A binder to this Peptidase C39-like domain-containing protein from Planctomycetaceae faced a mixed surface, where nonpolar side chains on strands and helices lay among acidic ones. The chemical problem was to cover the former without leaving the latter short of water or polar partners. All structures were computed, and every effect on binding described here came from calculation rather than experiment.

Target sequence: MNTVNGREPDLTLDRQEPMRLKRNIILFRCLFILVFPGCQRTETIPIAEFQVIGLPTTVMNFHAAEQESLNWCWAACVQMVLSTRNVMVTQPEIVANVNAGYVEDRPGSPFEVLEQLDRWKSADGQWELEALIGIGPPSLELMSLQFEQKTPLIVAYKNPGLSVGHAVVVTAVIYEQTRHGPRIVKVLVRDPWPDFRSSSGKRELSFEEFQRIETYLLVLPVRATPLF

Starting design, a 79-residue minibinder: MRRRFKRHVLARITRDSDGNIIATFTFVGADFSFTDTEVFDPSLSTDEVYAFLMELMRELKEARDVRDFLNALRRIRKA

Throughout, edited residues belong to the binder, and the residues they touch belong to the target.

## Positions 11 and 13

The first mutant had leucine in place of both Ala11 and Ile13 on the first strand. Ala11 had made a backbone hydrogen bond with Ile133, while Ile13 lay against Phe111 and Leu114. The mutant was a better predicted binder and became the running best. Leu11 kept that bond and added packing against Phe111 and Ile133, and Leu13 also reached Glu115. Fuller nonpolar coverage probably helped, although the binder also moved, gaining hydrogen bonds from its His8 to Ser139 and its Tyr50 to Glu115.

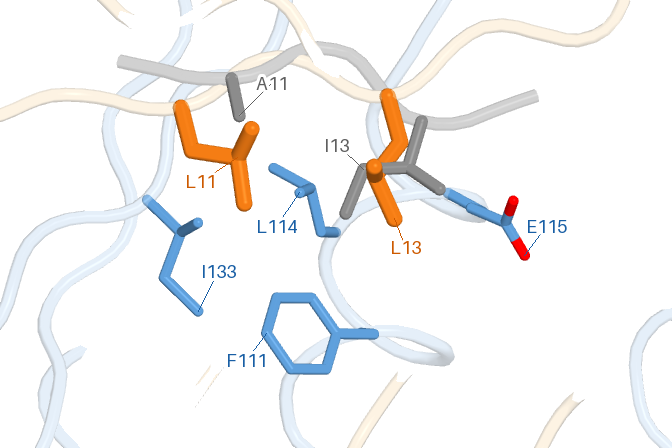
Leucines at 11 and 13 near target Phe111, Leu114, Glu115 and Ile133, with old side chains gray, new ones orange and target residues blue. Only one of the repeated predictions is pictured each time, with dashes for its possible hydrogen bonds; the text follows the consensus of the predictions, so the two can differ.

## Positions 6 and 10

Arginine in place of Lys6, a loop residue paired with Glu141, came with phenylalanine in place of Leu10, which touched Leu132, Tyr216 and Leu218. This was computed to be strongly unfavorable. Arg6 found no lasting partner, and Phe10 exchanged Leu218 for Leu142. The lost salt bridge may have mattered, but neither edit was tested alone.

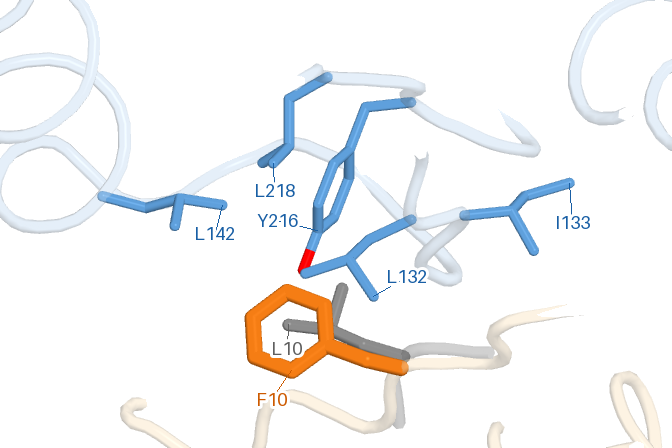
Phenylalanine at 10, overlaid with the old leucine, among target Leu132, Leu142, Tyr216 and Leu218.

## Positions 11 and 16

Next came aspartate in place of Leu11, which packed against Phe111 and Ile133, and threonine in place of Asp16, which had no regular partner. The pair was predicted to diminish binding sharply, and the complex could not be modelled reliably. Burying a carboxylate between nonpolar side chains would plausibly be costly.

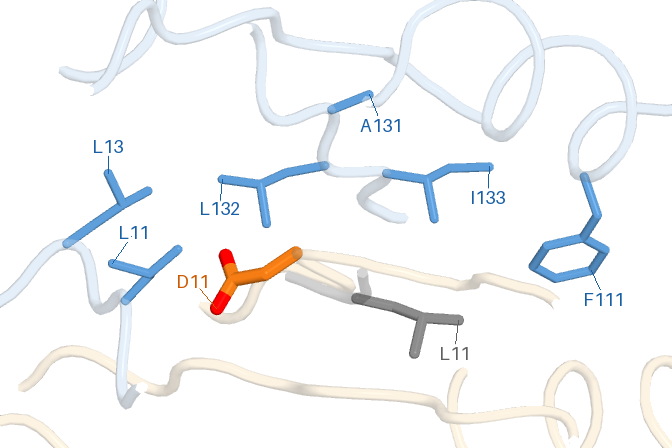
Aspartate at binder position 11, laid onto the earlier pose, near target Phe111, Leu132 and Ile133.

## Positions 10, 12, 39 and 41

This mutant had asparagine in place of Leu10, serine in place of Arg12, methionine in place of Val39 and tyrosine in place of Asp41. Leu10 had covered the Leu132 patch and Arg12 had formed salt bridges with Asp118 and Glu130; the others made no sustained contact. It was a far poorer predicted binder, with no dependable placement. Removing both a nonpolar anchor and a complementary charge was the likeliest cause.

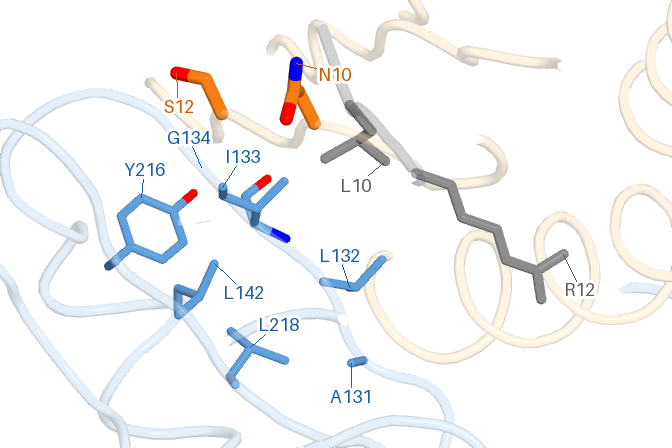
Asparagine at 10 and serine at 12, with target Leu132, Ile133, Leu142 and Tyr216.

## Positions 26, 33, 41 and 57

The edits were serine in place of Thr26, tyrosine in place of Ser33, and glutamate in place of both Asp41 and Met57. Only Met57, on the first helix, had a steady partner, Ile135. The combination was computed to be unfavorable. Tyr33 reached Glu8, but Glu57 merely grazed Ile135, and the binder's Tyr50 lost its hydrogen bond. A charged group was probably a poor cover for isoleucine.

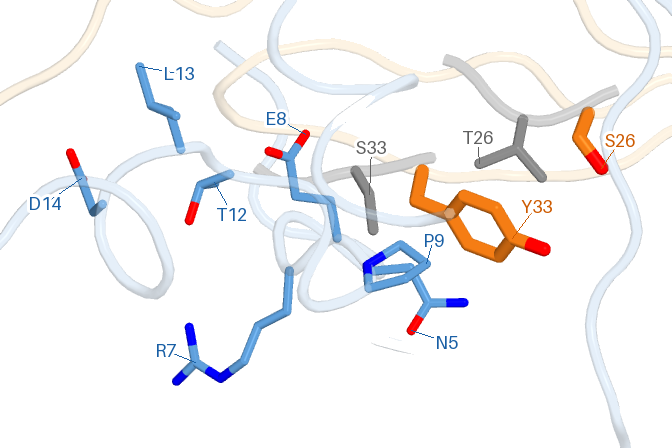
Tyrosine at 33 and serine at 26, with target Arg7, Glu8 and Pro9.

## Positions 9 and 54

Leucine in place of Val9, which only brushed the Ile133 strand and Tyr216, accompanied phenylalanine in place of Met54, which rested on Pro110, Phe111 and Thr215. Together they were predicted to diminish binding greatly. No trustworthy pose emerged. A rigid ring might not fit where flexible methionine did, though crowding at position 9 was also possible.

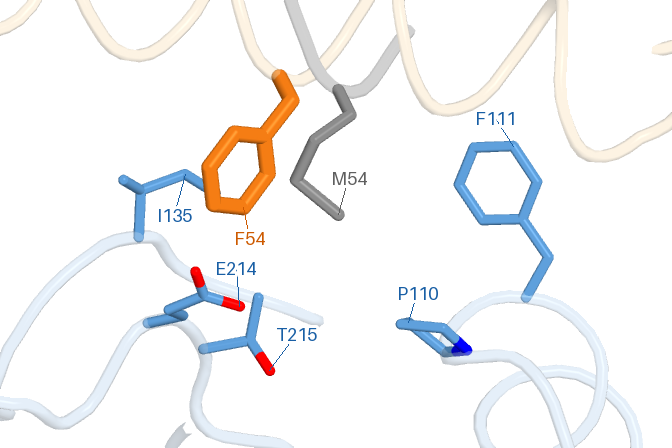
Phenylalanine at 54 near target Pro110, Phe111 and Thr215.

## Positions 5, 34, 46 and 49

This mutant carried leucine in place of Phe5, tyrosine in place of Phe34, lysine in place of Thr46 and isoleucine in place of Val49. None of the old residues touched the target consistently. The set was predicted to boost binding, and all four edits entered the running best. From its loop, Leu5 settled against Glu141 and Leu145, while Lys46 just reached Val98 and Glu112; the other two stayed clear. The new loop packing was a reasonable, though unisolated, explanation.

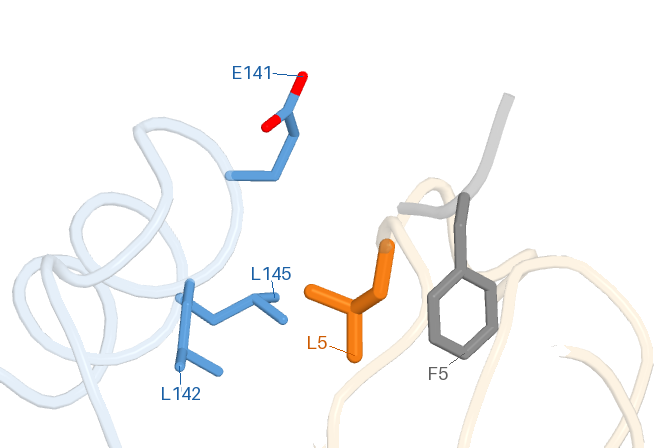
Leucine at 5, overlaid with the old phenylalanine, beside target Glu141, Leu142 and Leu145.

## Positions 9, 13, 46 and 54

Here the edits were isoleucine in place of both Val9 and Met54, methionine in place of Leu13, and glutamate in place of Lys46. Leu13 and Met54 had both packed against Phe111, whereas Val9 and Lys46 made only glancing contacts. A much poorer predicted binder resulted, its position on the target uncertain. Disturbed packing around Phe111, or repulsion between Glu46 and the target's Glu112, could have been responsible.

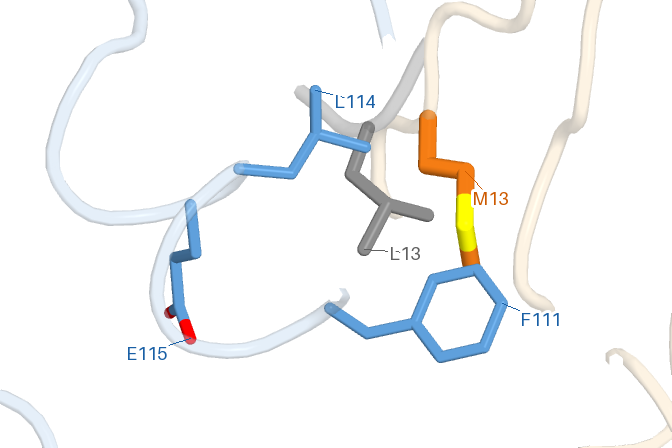
Methionine at 13 near target Phe111, Leu114 and Glu115.

## Positions 10 and 72

Phenylalanine in place of Leu10, still on Leu132, Tyr216 and Leu218, was now paired with isoleucine in place of Ala72, which lacked a partner on the second helix. This was computed to be favorable, and both edits joined the running best. Phe10 again traded Leu218 for Leu142, and Ile72 stayed off the target. As the binder shifted, its Lys46 formed a salt bridge with Glu112 and its Arg58 met Ile135. The ring seemed to suit this nonpolar patch, suggesting that the earlier setback owed more to Arg6 or to the different background.

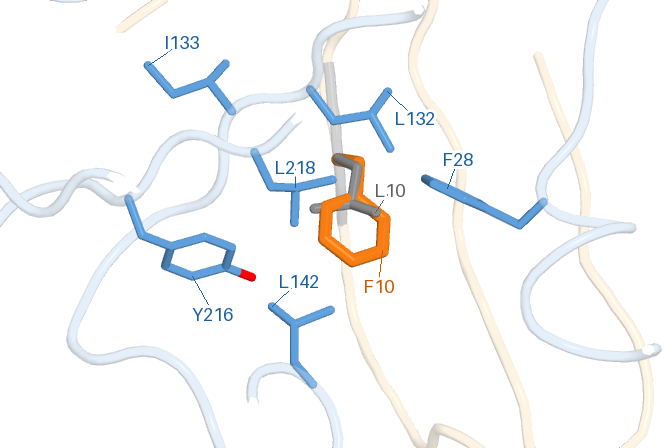
Phenylalanine at 10, superimposed on the old leucine, with target Leu132, Leu142, Tyr216 and Leu218.

## Positions 5 and 50

Lysine in place of Leu5, by now against Glu141, Leu142 and Leu145, came with arginine in place of Tyr50, which lay on Phe111 and Glu112 and hydrogen-bonded to Glu115. Binding was predicted to diminish markedly. Lys5 lost touch with the target. Arg50 paired with Glu112, but the salt bridges from the binder's Lys46 and Arg15 disappeared. The added charge apparently displaced existing pairings while loop packing was sacrificed.

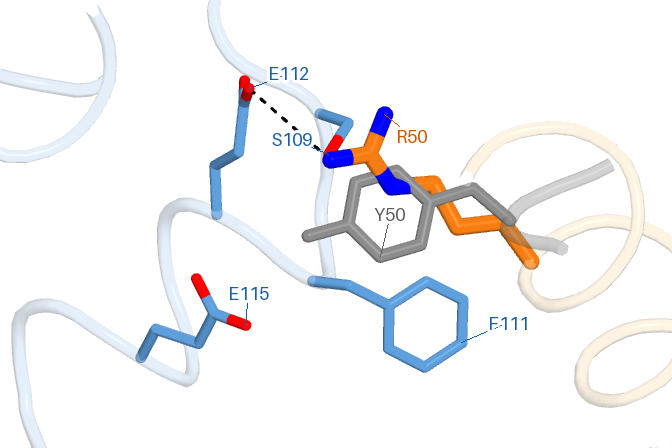
Arginine at 50 among target Ser109, Phe111, Glu112 and Glu115.

## Positions 13 and 32

This mutant had isoleucine in place of Leu13, which touched Phe111, Leu114 and Glu115, and tryptophan in place of Phe32, a loop residue without a partner. It was a poorer predicted binder. Trp32 gained nothing, Ile13 no longer reached Glu115, and the binder's Tyr50 lost its hydrogen bond there. Leucine, branching farther from the backbone, probably fitted better.

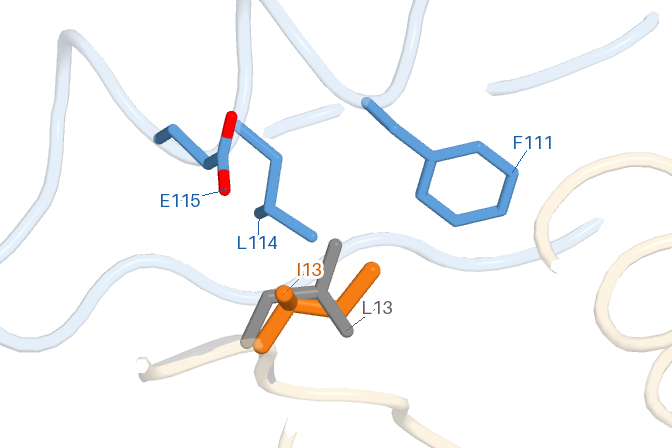
Isoleucine at 13 beside target Phe111, Leu114 and Glu115.

## Positions 12 and 33

Tryptophan in place of Arg12, the partner of Asp118 and Glu130, was combined with aspartate in place of Ser33, which had none. The computed effect was highly unfavorable. Trp12 leaned on Leu132 and Asp33 made no firm contact. Nonpolar bulk seemingly could not replace the lost salt bridges, even though arginine had sat near the target's positive Arg119.

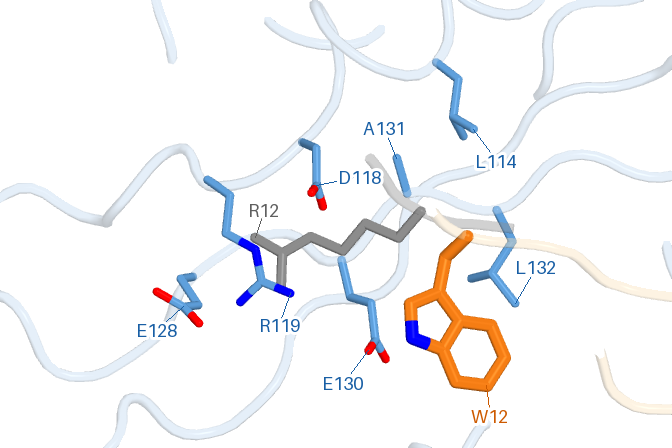
Tryptophan at 12 near target Asp118, Arg119, Glu130 and Leu132.

## Positions 10 and 37

Leucine in place of Phe10, which covered Leu132, Leu142 and Tyr216, came with aspartate in place of Thr37, a third-strand residue without steady contacts. These edits were predicted to diminish binding. Leu10 returned from Leu142 to Leu218, and the binder's Lys46 lost its salt bridge. This supported the case for phenylalanine, although Asp37, still off the target, may have contributed.

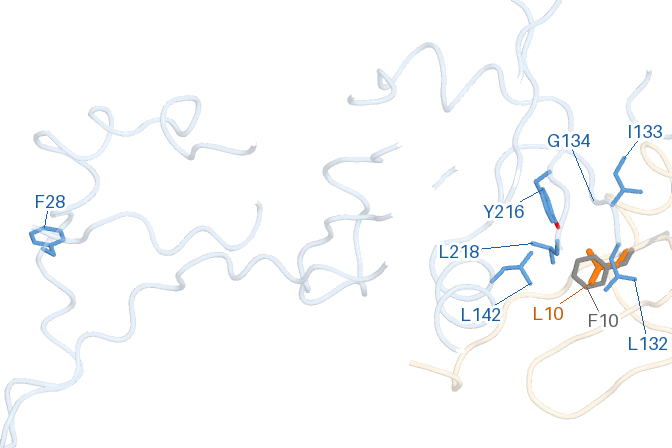
Leucine at 10 among target Leu132, Leu142, Tyr216 and Leu218.

## Positions 1, 5, 14 and 67

Phenylalanine in place of both Met1 and Arg67 accompanied alanine in place of both Leu5 and Thr14. Leu5 had packed against the Leu142 helix and Thr14 had skimmed Asp118; the others had no stable contact. The mutant was a far poorer predicted binder. None of the new residues engaged the target, and the binder's Arg58 left Ile135. Alanine was probably too short to do the work of Leu5.

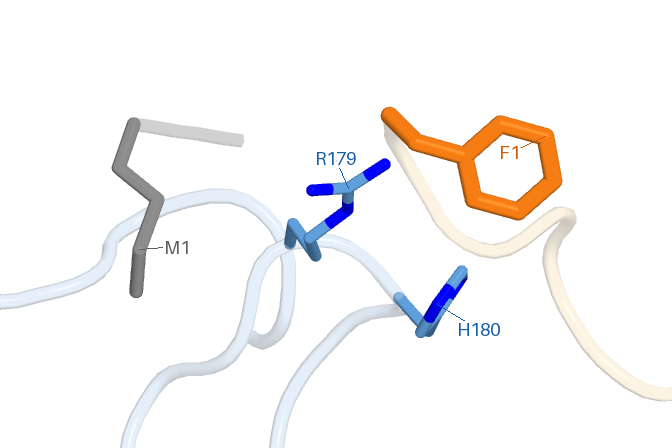
Phenylalanine at 1, overlaid with the old methionine, with target Arg179 and His180.

## Positions 11, 14, 34 and 37

This mutant had lysine in place of Leu11, leucine in place of Thr14, glutamine in place of Tyr34 and isoleucine in place of Thr37. Leu11 had lain against Phe111 and Ile133, Thr14 had lightly touched Asp118, and the rest had no lasting partners. The edits were computed to be very unfavorable, leaving no credible pose. As with aspartate, a charge at position 11 probably clashed with its nonpolar surroundings.

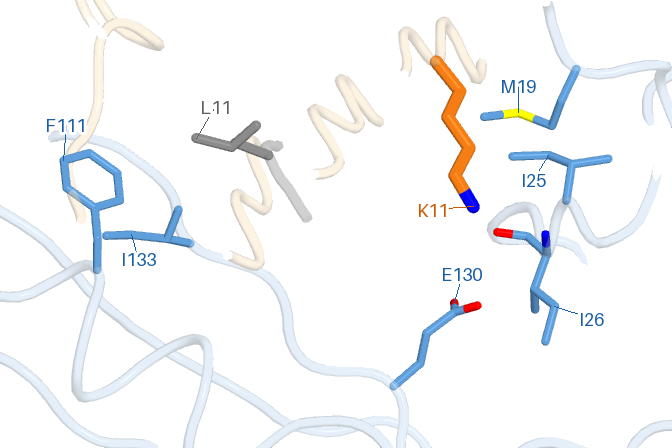
Lysine at 11, laid onto the earlier pose, with target Phe111, Glu130 and Ile133.

## What the target asked of a binder

The best design overall carried Leu5, Phe10, Leu11, Leu13, Tyr34, Lys46, Ile49 and Ile72. It was a far better predicted binder than the start, with a confidently modelled interface.

Final sequence: MRRRLKRHVFLRLTRDSDGNIIATFTFVGADFSYTDTEVFDPSLSKDEIYAFLMELMRELKEARDVRDFLNILRRIRKA

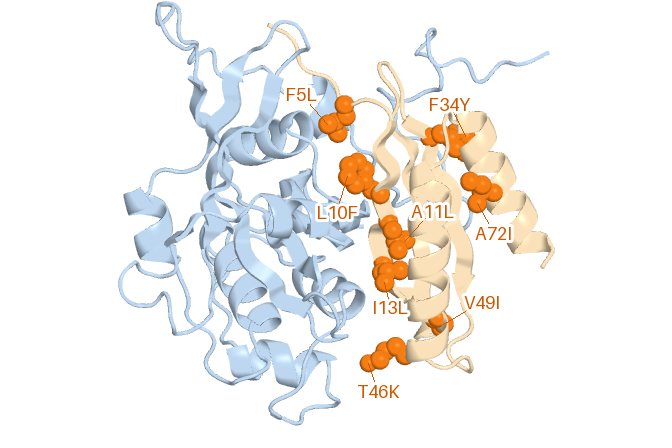
The final complex, with the target pale blue, the binder pale orange and side chains that differ from the start as orange spheres.

The predictions favored a binder strand hydrogen-bonded to the backbone of target Ile133, with leucines at 11 and 13 covering Phe111, phenylalanine at 10 on Leu132, Leu142 and Tyr216, and leucine at 5 against Leu145. On the binder's helix, they favored keeping Tyr50 and Met54 on Phe111, and Met57 on Ile135. Around this core, the binder's Arg12, Arg15, Lys46 and Arg58 paired with the target's Asp118 and Glu130, Glu115, Glu112 and Glu214, respectively.

Because edits always came in groups, individual preferences remained inferences. The predictions argued against charges at binder positions 5, 11 and 57, a small polar residue at 10, removing Arg12, exchanging Tyr50 for arginine, and reshaping positions 9 and 54 together.